User: The target is the tRNA-specific adenosine deaminase of Escherichia coli O6:H1: MSEVEFSHEYWMRHAMTLAKRAWDEREVPVGAVLVHNNRVIGEGWNRPIGRHDPTAHAEIMALRQGGLVMQNYRLIDATLYVTLEPCVMCAGAMIHSRIGRVVFGARDAKTGAAGSLMDVLHHPGMNHRVEITEGILADECAALLSDFFRMRRQEIKAQKKAQSSTD

The starting binder is a nanobody, numbered sequentially along its chain: QVQLQESGGGLVQAGGSLRLSCAASGSISNFDFLGWYRQAPGKEREFVAAIFSSGVIIYRDSVKGRFTISRDNAKNTVYLQMNSLKPEDTAVYYCAAYRYSGGVVYDYWGQGTQVTVSS

In silico complex, binder last:
Amino acid sequence: MSEVEFSHEYWMRHAMTLAKRAWDEREVPVGAVLVHNNRVIGEGWNRPIGRHDPTAHAEIMALRQGGLVMQNYRLIDATLYVTLEPCVMCAGAMIHSRIGRVVFGARDAKTGAAGSLMDVLHHPGMNHRVEITEGILADECAALLSDFFRMRRQEIKAQKKAQSSTD
Amino acid sequence: QVQLQESGGGLVQAGGSLRLSCAASGSISNFDFLGWYRQAPGKEREFVAAIFSSGVIIYRDSVKGRFTISRDNAKNTVYLQMNSLKPEDTAVYYCAAYRYSGGVVYDYWGQGTQVTVSS
């Protein structure tokens, strides 16, 4: 009964496919997959604009689905893969859910709470430690984000041109 | 609001098969999660199987290889094919759907269908 364990890169590529769904919905392309015992127990992609919900981050979606699968808000020994360093909100949710590890791709210098802006996950006052693995497919994850913002700049430029021609 | 209605339960001998259906009153293509749960008398409800919106499927270990979850978006129906049934599979089976919409998280549950596996 030996099972092949999939690599961190395998799961991050799955998270990347979910990030591309956020892109298709004109959301910042962040994807997440929650894994327990080498199986998916939750999937998420960034949706705060389309859902009118400031908490609708990829990580939160994945954790909520994990709770439905496990029938428990404590997601012991689960690993959360996310394409971008988690923010303060999501880091707090990870601690509350008792997951074992977060694996992330690209750093987020502006809002990252797993070492960039601050380190919520390893703050000594926390009552649970989430292990951190960073940099998995980091260049690919970062490229997806920069490609998205380039596309957004082009859309804004096109919208301004169309608005000017109707003036 | 979406309503879910299970059917296909019944009495079957061990080793037998049943196919459960869950008919939705609206489109199931917009759900983020579709699943089956079960509850035996005196026990807590437990997860059985789910389809994520990506198409990824997961099963409870005790049913893996015996049960198959599927969906038909055109008929707005979710299925659970249950093969090689055991007395331990006796329970009320519930269809569930999860949709995250408009800043409100929704859980939708059916009324349940009884499955009884006799030895």

Expert: All structures and binding changes here are computed predictions, not laboratory measurements.

User: Binder Val56, in CDR2, rests against target Val40. With V56T, does the binder hold on any differently?

Expert: Yes, it is predicted to hold on better, and this mutant becomes the parent. Thr56 lies against target Glu43 and hydrogen-bonds to it. Threonine is about the size of valine, so the gain plausibly comes from offering that carboxylate a hydroxyl. Other contacts shift too: binder Asp32 gains a salt bridge to target Arg51, while binder Tyr100 loses its hydrogen bond to target Asp53.

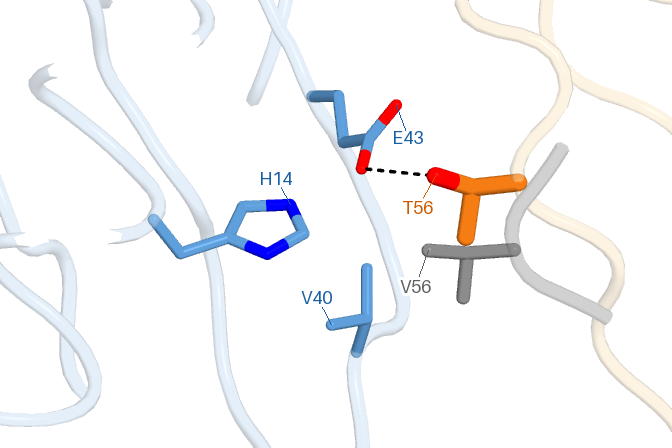
V56T near target Val40 and Glu43, with the old side chain gray, the new one orange and target residues blue. Each close-up shows one of several predicted models, with close polar atoms joined by dashes; the text goes by what most predictions agree on, which may be fewer bonds.

User: Binder Phe33 touches target Leu68, binder Phe52 covers target Ile41, Gly42, Glu43, Gln65 and Val69, and binder Gly102 shares a backbone hydrogen bond with target Arg51. Are F33T, F52Y and G102R together enhancing, neutral or detrimental?

Expert: Strongly detrimental to predicted affinity, so the parent stays. No reliable bound arrangement emerges, and with all three CDRs changed at once, no single replacement can be blamed.

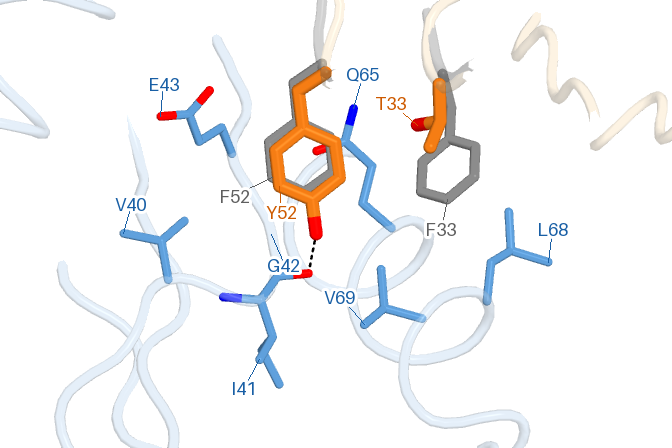
F52Y and F33T beside target Ile41, Glu43, Gln65, Leu68 and Val69.

User: Binder Ile58 contacts target Val40 and Val69, binder Tyr98 contacts target Leu68, and binder Arg99 has no consistent partner. Does combining I58V, Y98M and R99Y leave affinity intact?

Expert: No, predicted affinity drops sharply, and the parent is kept. Val58 retains target Val69 but loses Val40, Met98 still meets target Leu68, and Tyr99 only grazes target Arg51. Thinner hydrophobic packing at position 58 may contribute, though that replacement is not isolated.

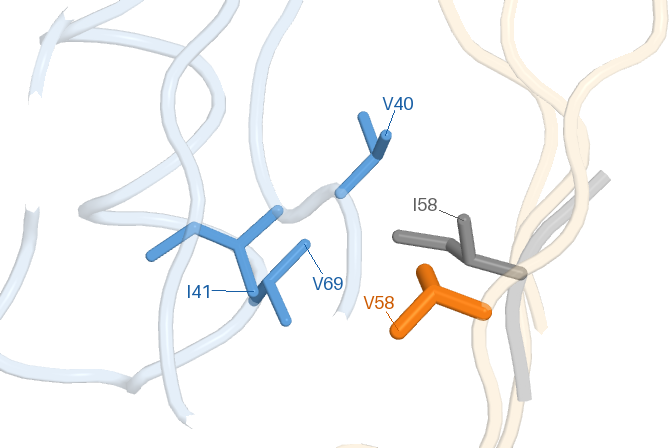
I58V with target Val40, Ile41 and Val69.

User: Binder Ser54, in CDR2, hydrogen-bonds to target Glu43 and, through its backbone, to target Arg21. True or false: S54W strengthens binding.

Expert: False; modelled binding gets far weaker, and the parent stands. The mutant cannot be placed on the target with confidence. The bulky indole probably fits poorly here, and it removes the hydroxyl that suits target Glu43.

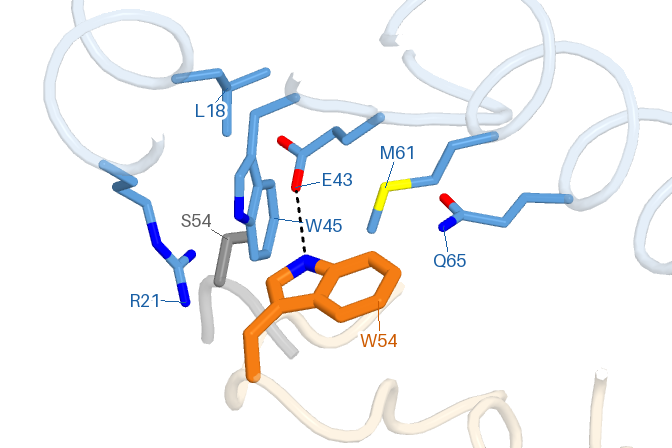
S54W among target Leu18, Arg21, Glu43 and Trp45.

User: Binder Ser101, in CDR3, only brushes target Arg51. Does swapping in S101A change the binder's hold?

Expert: Not really; the predicted hold is about the same, and the parent keeps serine. Ala101 brushes the same arginine, which suggests the hydroxyl contributes little.

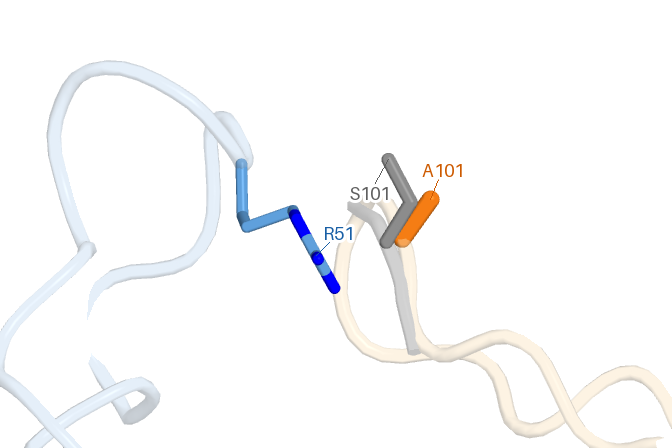
S101A next to target Arg51.

User: How would you classify S54V, which replaces the binder serine bonded to target Arg21 and Glu43?

Expert: Detrimental, with a large predicted loss, so the parent is unchanged. There is no trustworthy complex to inspect. Valine is much smaller than tryptophan yet also fails, which points to the missing hydroxyl more than to bulk alone.

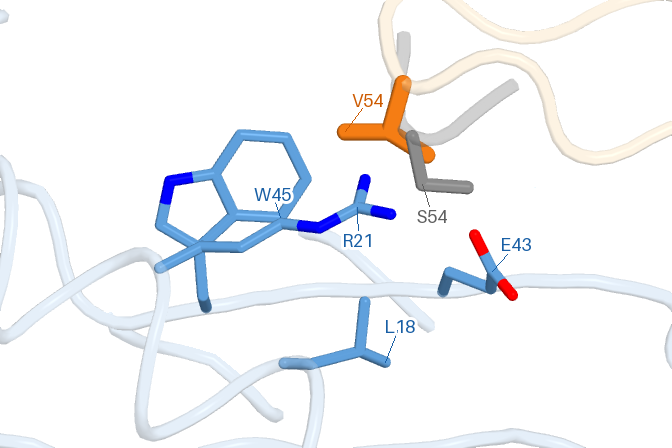
S54V with target Leu18, Arg21, Glu43 and Trp45.

User: Binder Phe33 leans on target Leu68. Binder Ser53 lightly touches target Arg21 and Trp45, as binder Tyr59 does target Arg39. Does affinity survive F33W, S53M and Y59Q together?

Expert: No, computed affinity falls steeply, and the mutant is set aside. Trp33 shifts to target Val69, Met53 lies against target Trp45, and the Gln59 backbone bonds to target Arg39. However, backbone hydrogen bonds from binder Ser54 to target Arg21 and binder Gly102 to target Arg51 disappear. The larger side chains may displace the loops, but their effects cannot be separated.

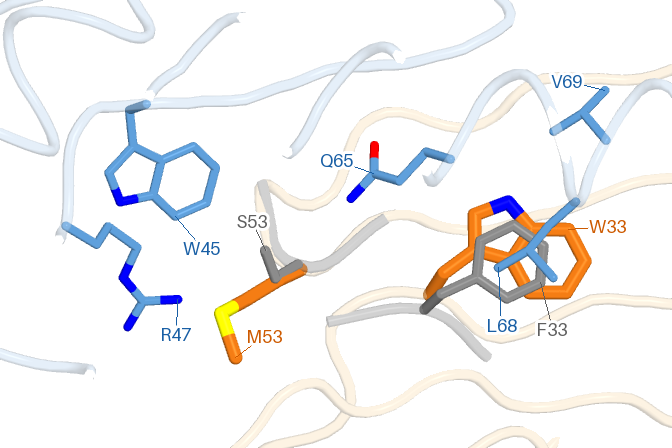
S53M and F33W near target Trp45, Arg47, Leu68 and Val69.

User: Binder Tyr100, in CDR3, sits against target Met61 and Arg64, with its backbone bonded to target Arg51. True or false: Y100E strengthens binding.

Expert: False; binding is predicted to be much weaker, so the parent remains. Glu100 keeps the backbone bond and forms a salt bridge with target Arg64, but it loses target Met61 and lies near the negative charge of target Asp53. Repulsion and the missing ring probably outweigh the new ion pair.

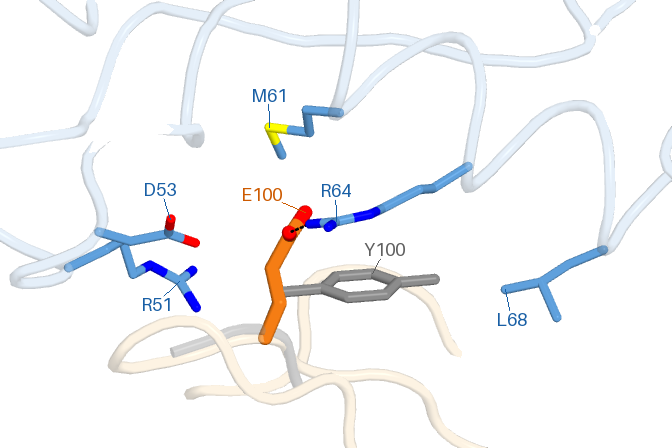
Y100E among target Arg51, Asp53, Met61 and Arg64.

User: If that same tyrosine on target Met61 and Arg64 takes the replacement Y100F, does the binder hold on differently?

Expert: Yes, the modelled hold improves, and this mutant is the new parent. Phe100 keeps both packing partners and the backbone bond to target Arg51, so the contacts do not explain the gain. Possibly the parent's tyrosine hydroxyl pays a cost for leaving water without finding a steady partner.

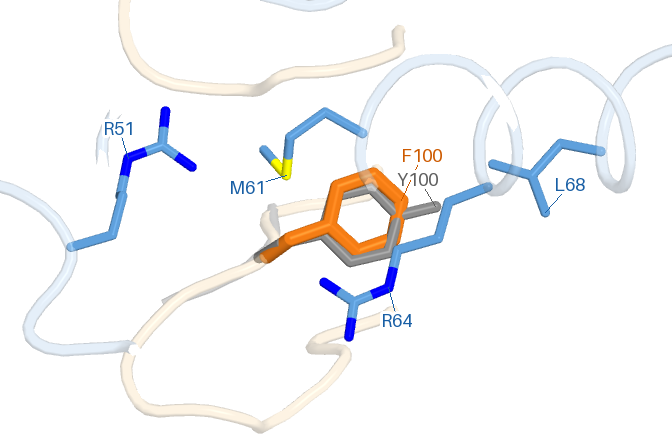
Y100F with target Arg51, Met61, Arg64 and Leu68.

User: Binder Phe33, in CDR1, contacts target Leu68. Is F33S enhancing, neutral or detrimental?

Expert: Detrimental in the prediction, so Phe33 stays. Ser33 hardly reaches target Leu68. Binder Phe100 picks up target Gln65 and Leu68, but binder Gly102 loses its backbone bond to target Arg51. Serine is probably too short to replace the ring's packing.

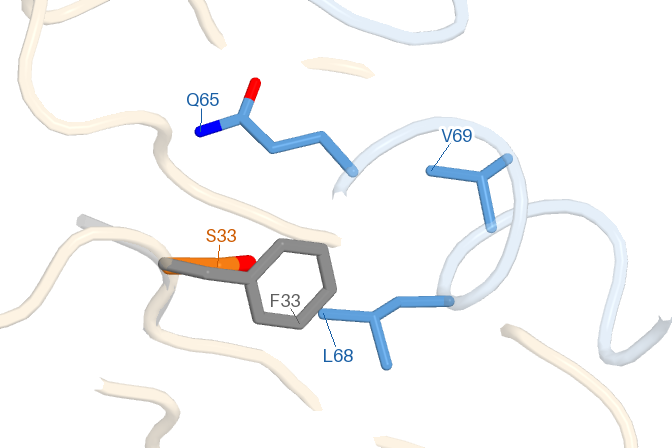
F33S beside target Gln65, Leu68 and Val69.

User: Does F33N, replacing the same ring on target Leu68, leave affinity intact?

Expert: Yes, predicted affinity is essentially intact, though the replacement is not carried forward. Asn33 still contacts target Leu68 and adds a hydrogen bond to target Gln65, while the backbone of binder Gly102 switches from target Arg51 to Asp53. A polar residue seems acceptable here if it reaches the target helix.

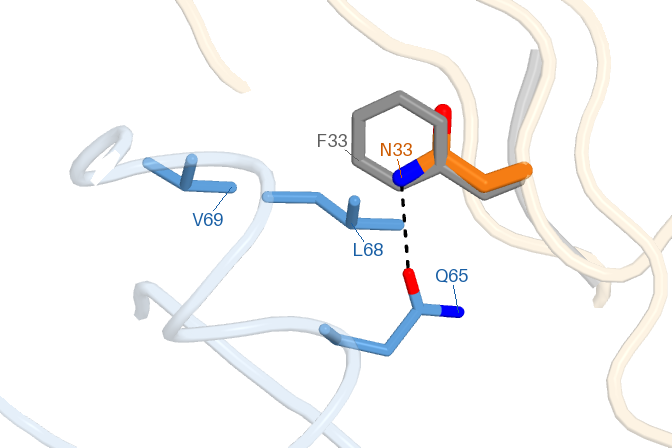
F33N beside target Gln65, Leu68 and Val69.

User: Binder Phe52, in CDR2, spans target Ile41, Gly42, Glu43, Gln65 and Val69. True or false: F52L strengthens binding.

Expert: True, computed binding improves, and the mutant becomes the parent. Leu52 touches only target Gly42, Glu43 and Gln65, but binder Ile58 now reaches target Ile41, and binder Phe33 reaches target Gln65. The smaller hydrophobic side chain may let its neighbors settle against the target's strand and helix.

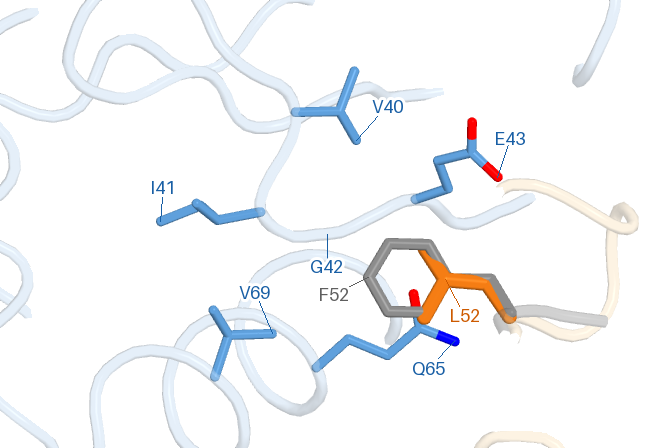
F52L with target Ile41, Gly42, Glu43, Gln65 and Val69.

User: Binder Ser53 skims target Arg21, Trp45 and Gln65, binder Ser54 bonds to target Arg21 and Glu43, and the backbone of binder Gly103 bonds to target Asp53. Do S53L, S54D and G103N together alter the hold?

Expert: Yes, the binder is predicted to lose much of its hold, and the parent is retained. No dependable binding geometry appears. Asp54 would put a negative charge near target Glu43, a plausible problem, but either accompanying replacement could also be responsible.

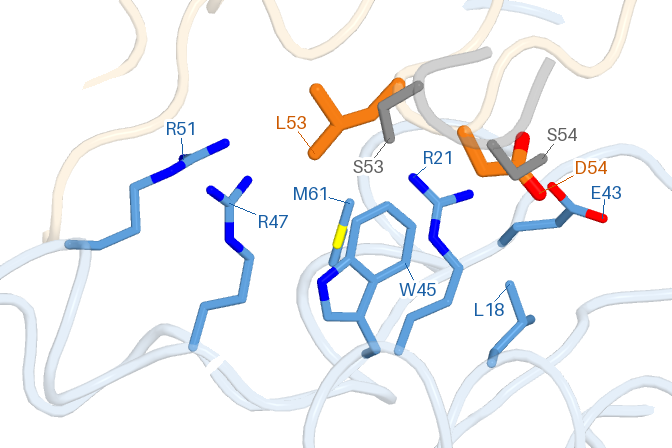
S54D and S53L near target Arg21, Glu43, Trp45 and Arg47.

User: In this parent, binder Ser101 still just grazes target Arg51. How would you classify S101A here?

Expert: Neutral for predicted affinity, so the parent stays. Ala101 makes faint contact with target Arg51 and Asp53, and binder Val105 gains contact with target Arg64. The side chain at 101 again looks peripheral.

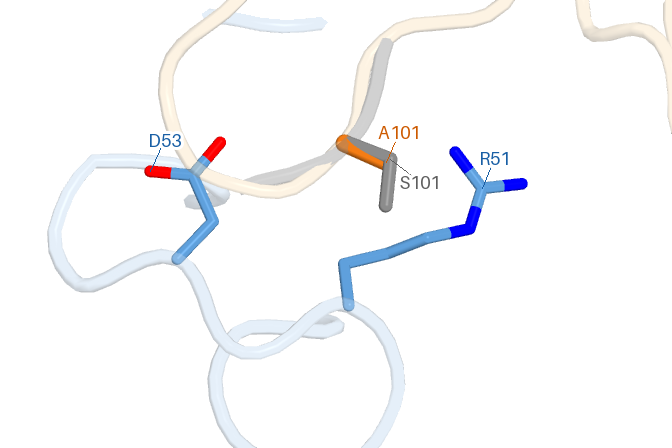
S101A next to target Arg51 and Asp53.

User: Binder Ser54 bonds to target Arg21 and Glu43, binder Ser101 brushes target Arg51, and binder Asp107 has no stable target contact. Do S54T, S101A and D107S together leave affinity unchanged?

Expert: No, predicted affinity actually increases, and all three pass into the parent. Thr54 keeps the hydrogen bond to target Glu43 and nestles against target Arg21, Glu43 and Trp45, although its backbone bond to that arginine is gone. Ala101 remains marginal and Ser107 finds no steady partner. Threonine keeps a hydroxyl while adding a methyl group, making it a plausible contributor given that S101A alone is neutral, but its effect is not isolated from the others.

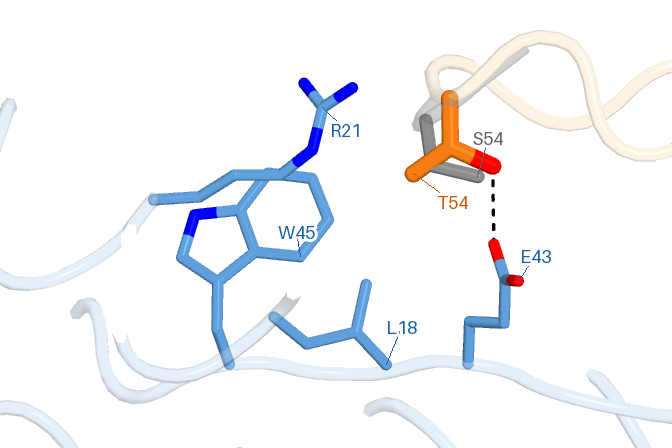
S54T among target Leu18, Arg21, Glu43 and Trp45.

User: Binder Tyr98, in CDR3, rests on target Leu68. True or false: Y98V strengthens binding.

Expert: False; modelled binding is essentially unchanged, and the parent keeps tyrosine. Val98 also touches target Leu68, suggesting that a modest hydrophobic surface is enough.

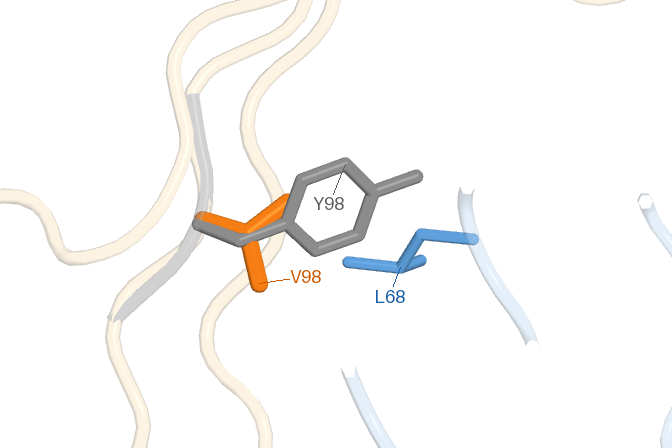
Y98V against target Leu68.

User: Binder Gly102 pairs backbone to backbone with target Arg51. With G102D, does the binder hold on any differently?

Expert: Not really; the expected hold is about the same, so glycine stays. Asp102 preserves that bond and adds one to target His52. Meanwhile binder Phe100 loses target Gln65 and binder Gly103 loses its bond to target Asp53, so gains and losses may cancel.

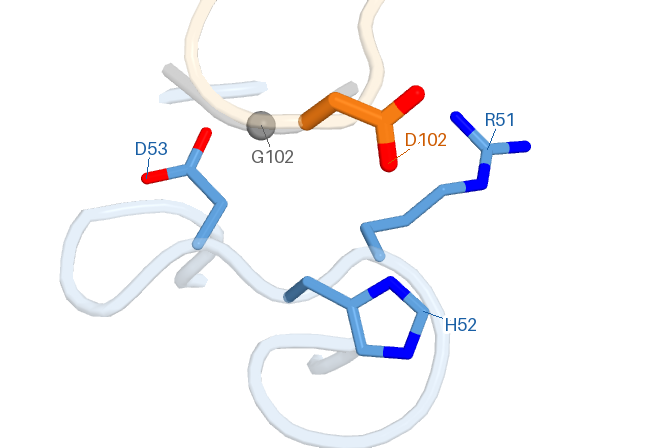
G102D with target Arg51, His52 and Asp53.

User: Which design is best overall?

Expert: The one carrying F52L, S54T, V56T, Y100F, S101A and D107S. It is predicted to bind far better than the starting nanobody, with a confidently modelled interface.

Its sequence is: QVQLQESGGGLVQAGGSLRLSCAASGSISNFDFLGWYRQAPGKEREFVAAILSTGTIIYRDSVKGRFTISRDNAKNTVYLQMNSLKPEDTAVYYCAAYRFAGGVVYSYWGQGTQVTVSS

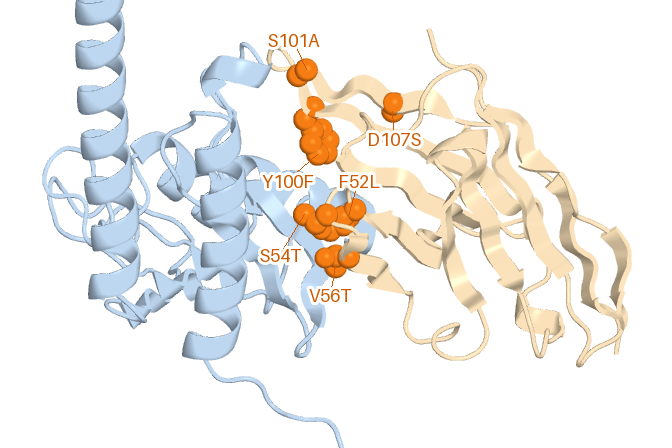
The final complex, with the target pale blue, the binder pale orange and side chains that differ from the start as orange spheres.

User: What does this target want from a binder?

Expert: The predictions favor small hydroxyl-bearing residues at binder positions 54 and 56, both bonded to target Glu43. Nearby, they prefer leucine to phenylalanine at 52, with binder Ile58 covering target Val40, Ile41 and Val69. Along the target helix from Met61 to Val69, they favor phenylalanine at binder position 100 and side chains that reach target Leu68: phenylalanine or asparagine at 33, and tyrosine or valine at 98.

Around this core, the model has binder Asp32 pairing with target Arg47 and Arg51, and binder Asp61 with target Arg39, though neither aspartate is varied. The CDR3 backbone bonds to target Arg51 and Asp53, with alanine tolerated at binder position 101 and aspartate at 102.

The predictions argue against losing the hydroxyl at binder position 54, shrinking 33 to serine, or placing a negative charge at 100 beside target Asp53.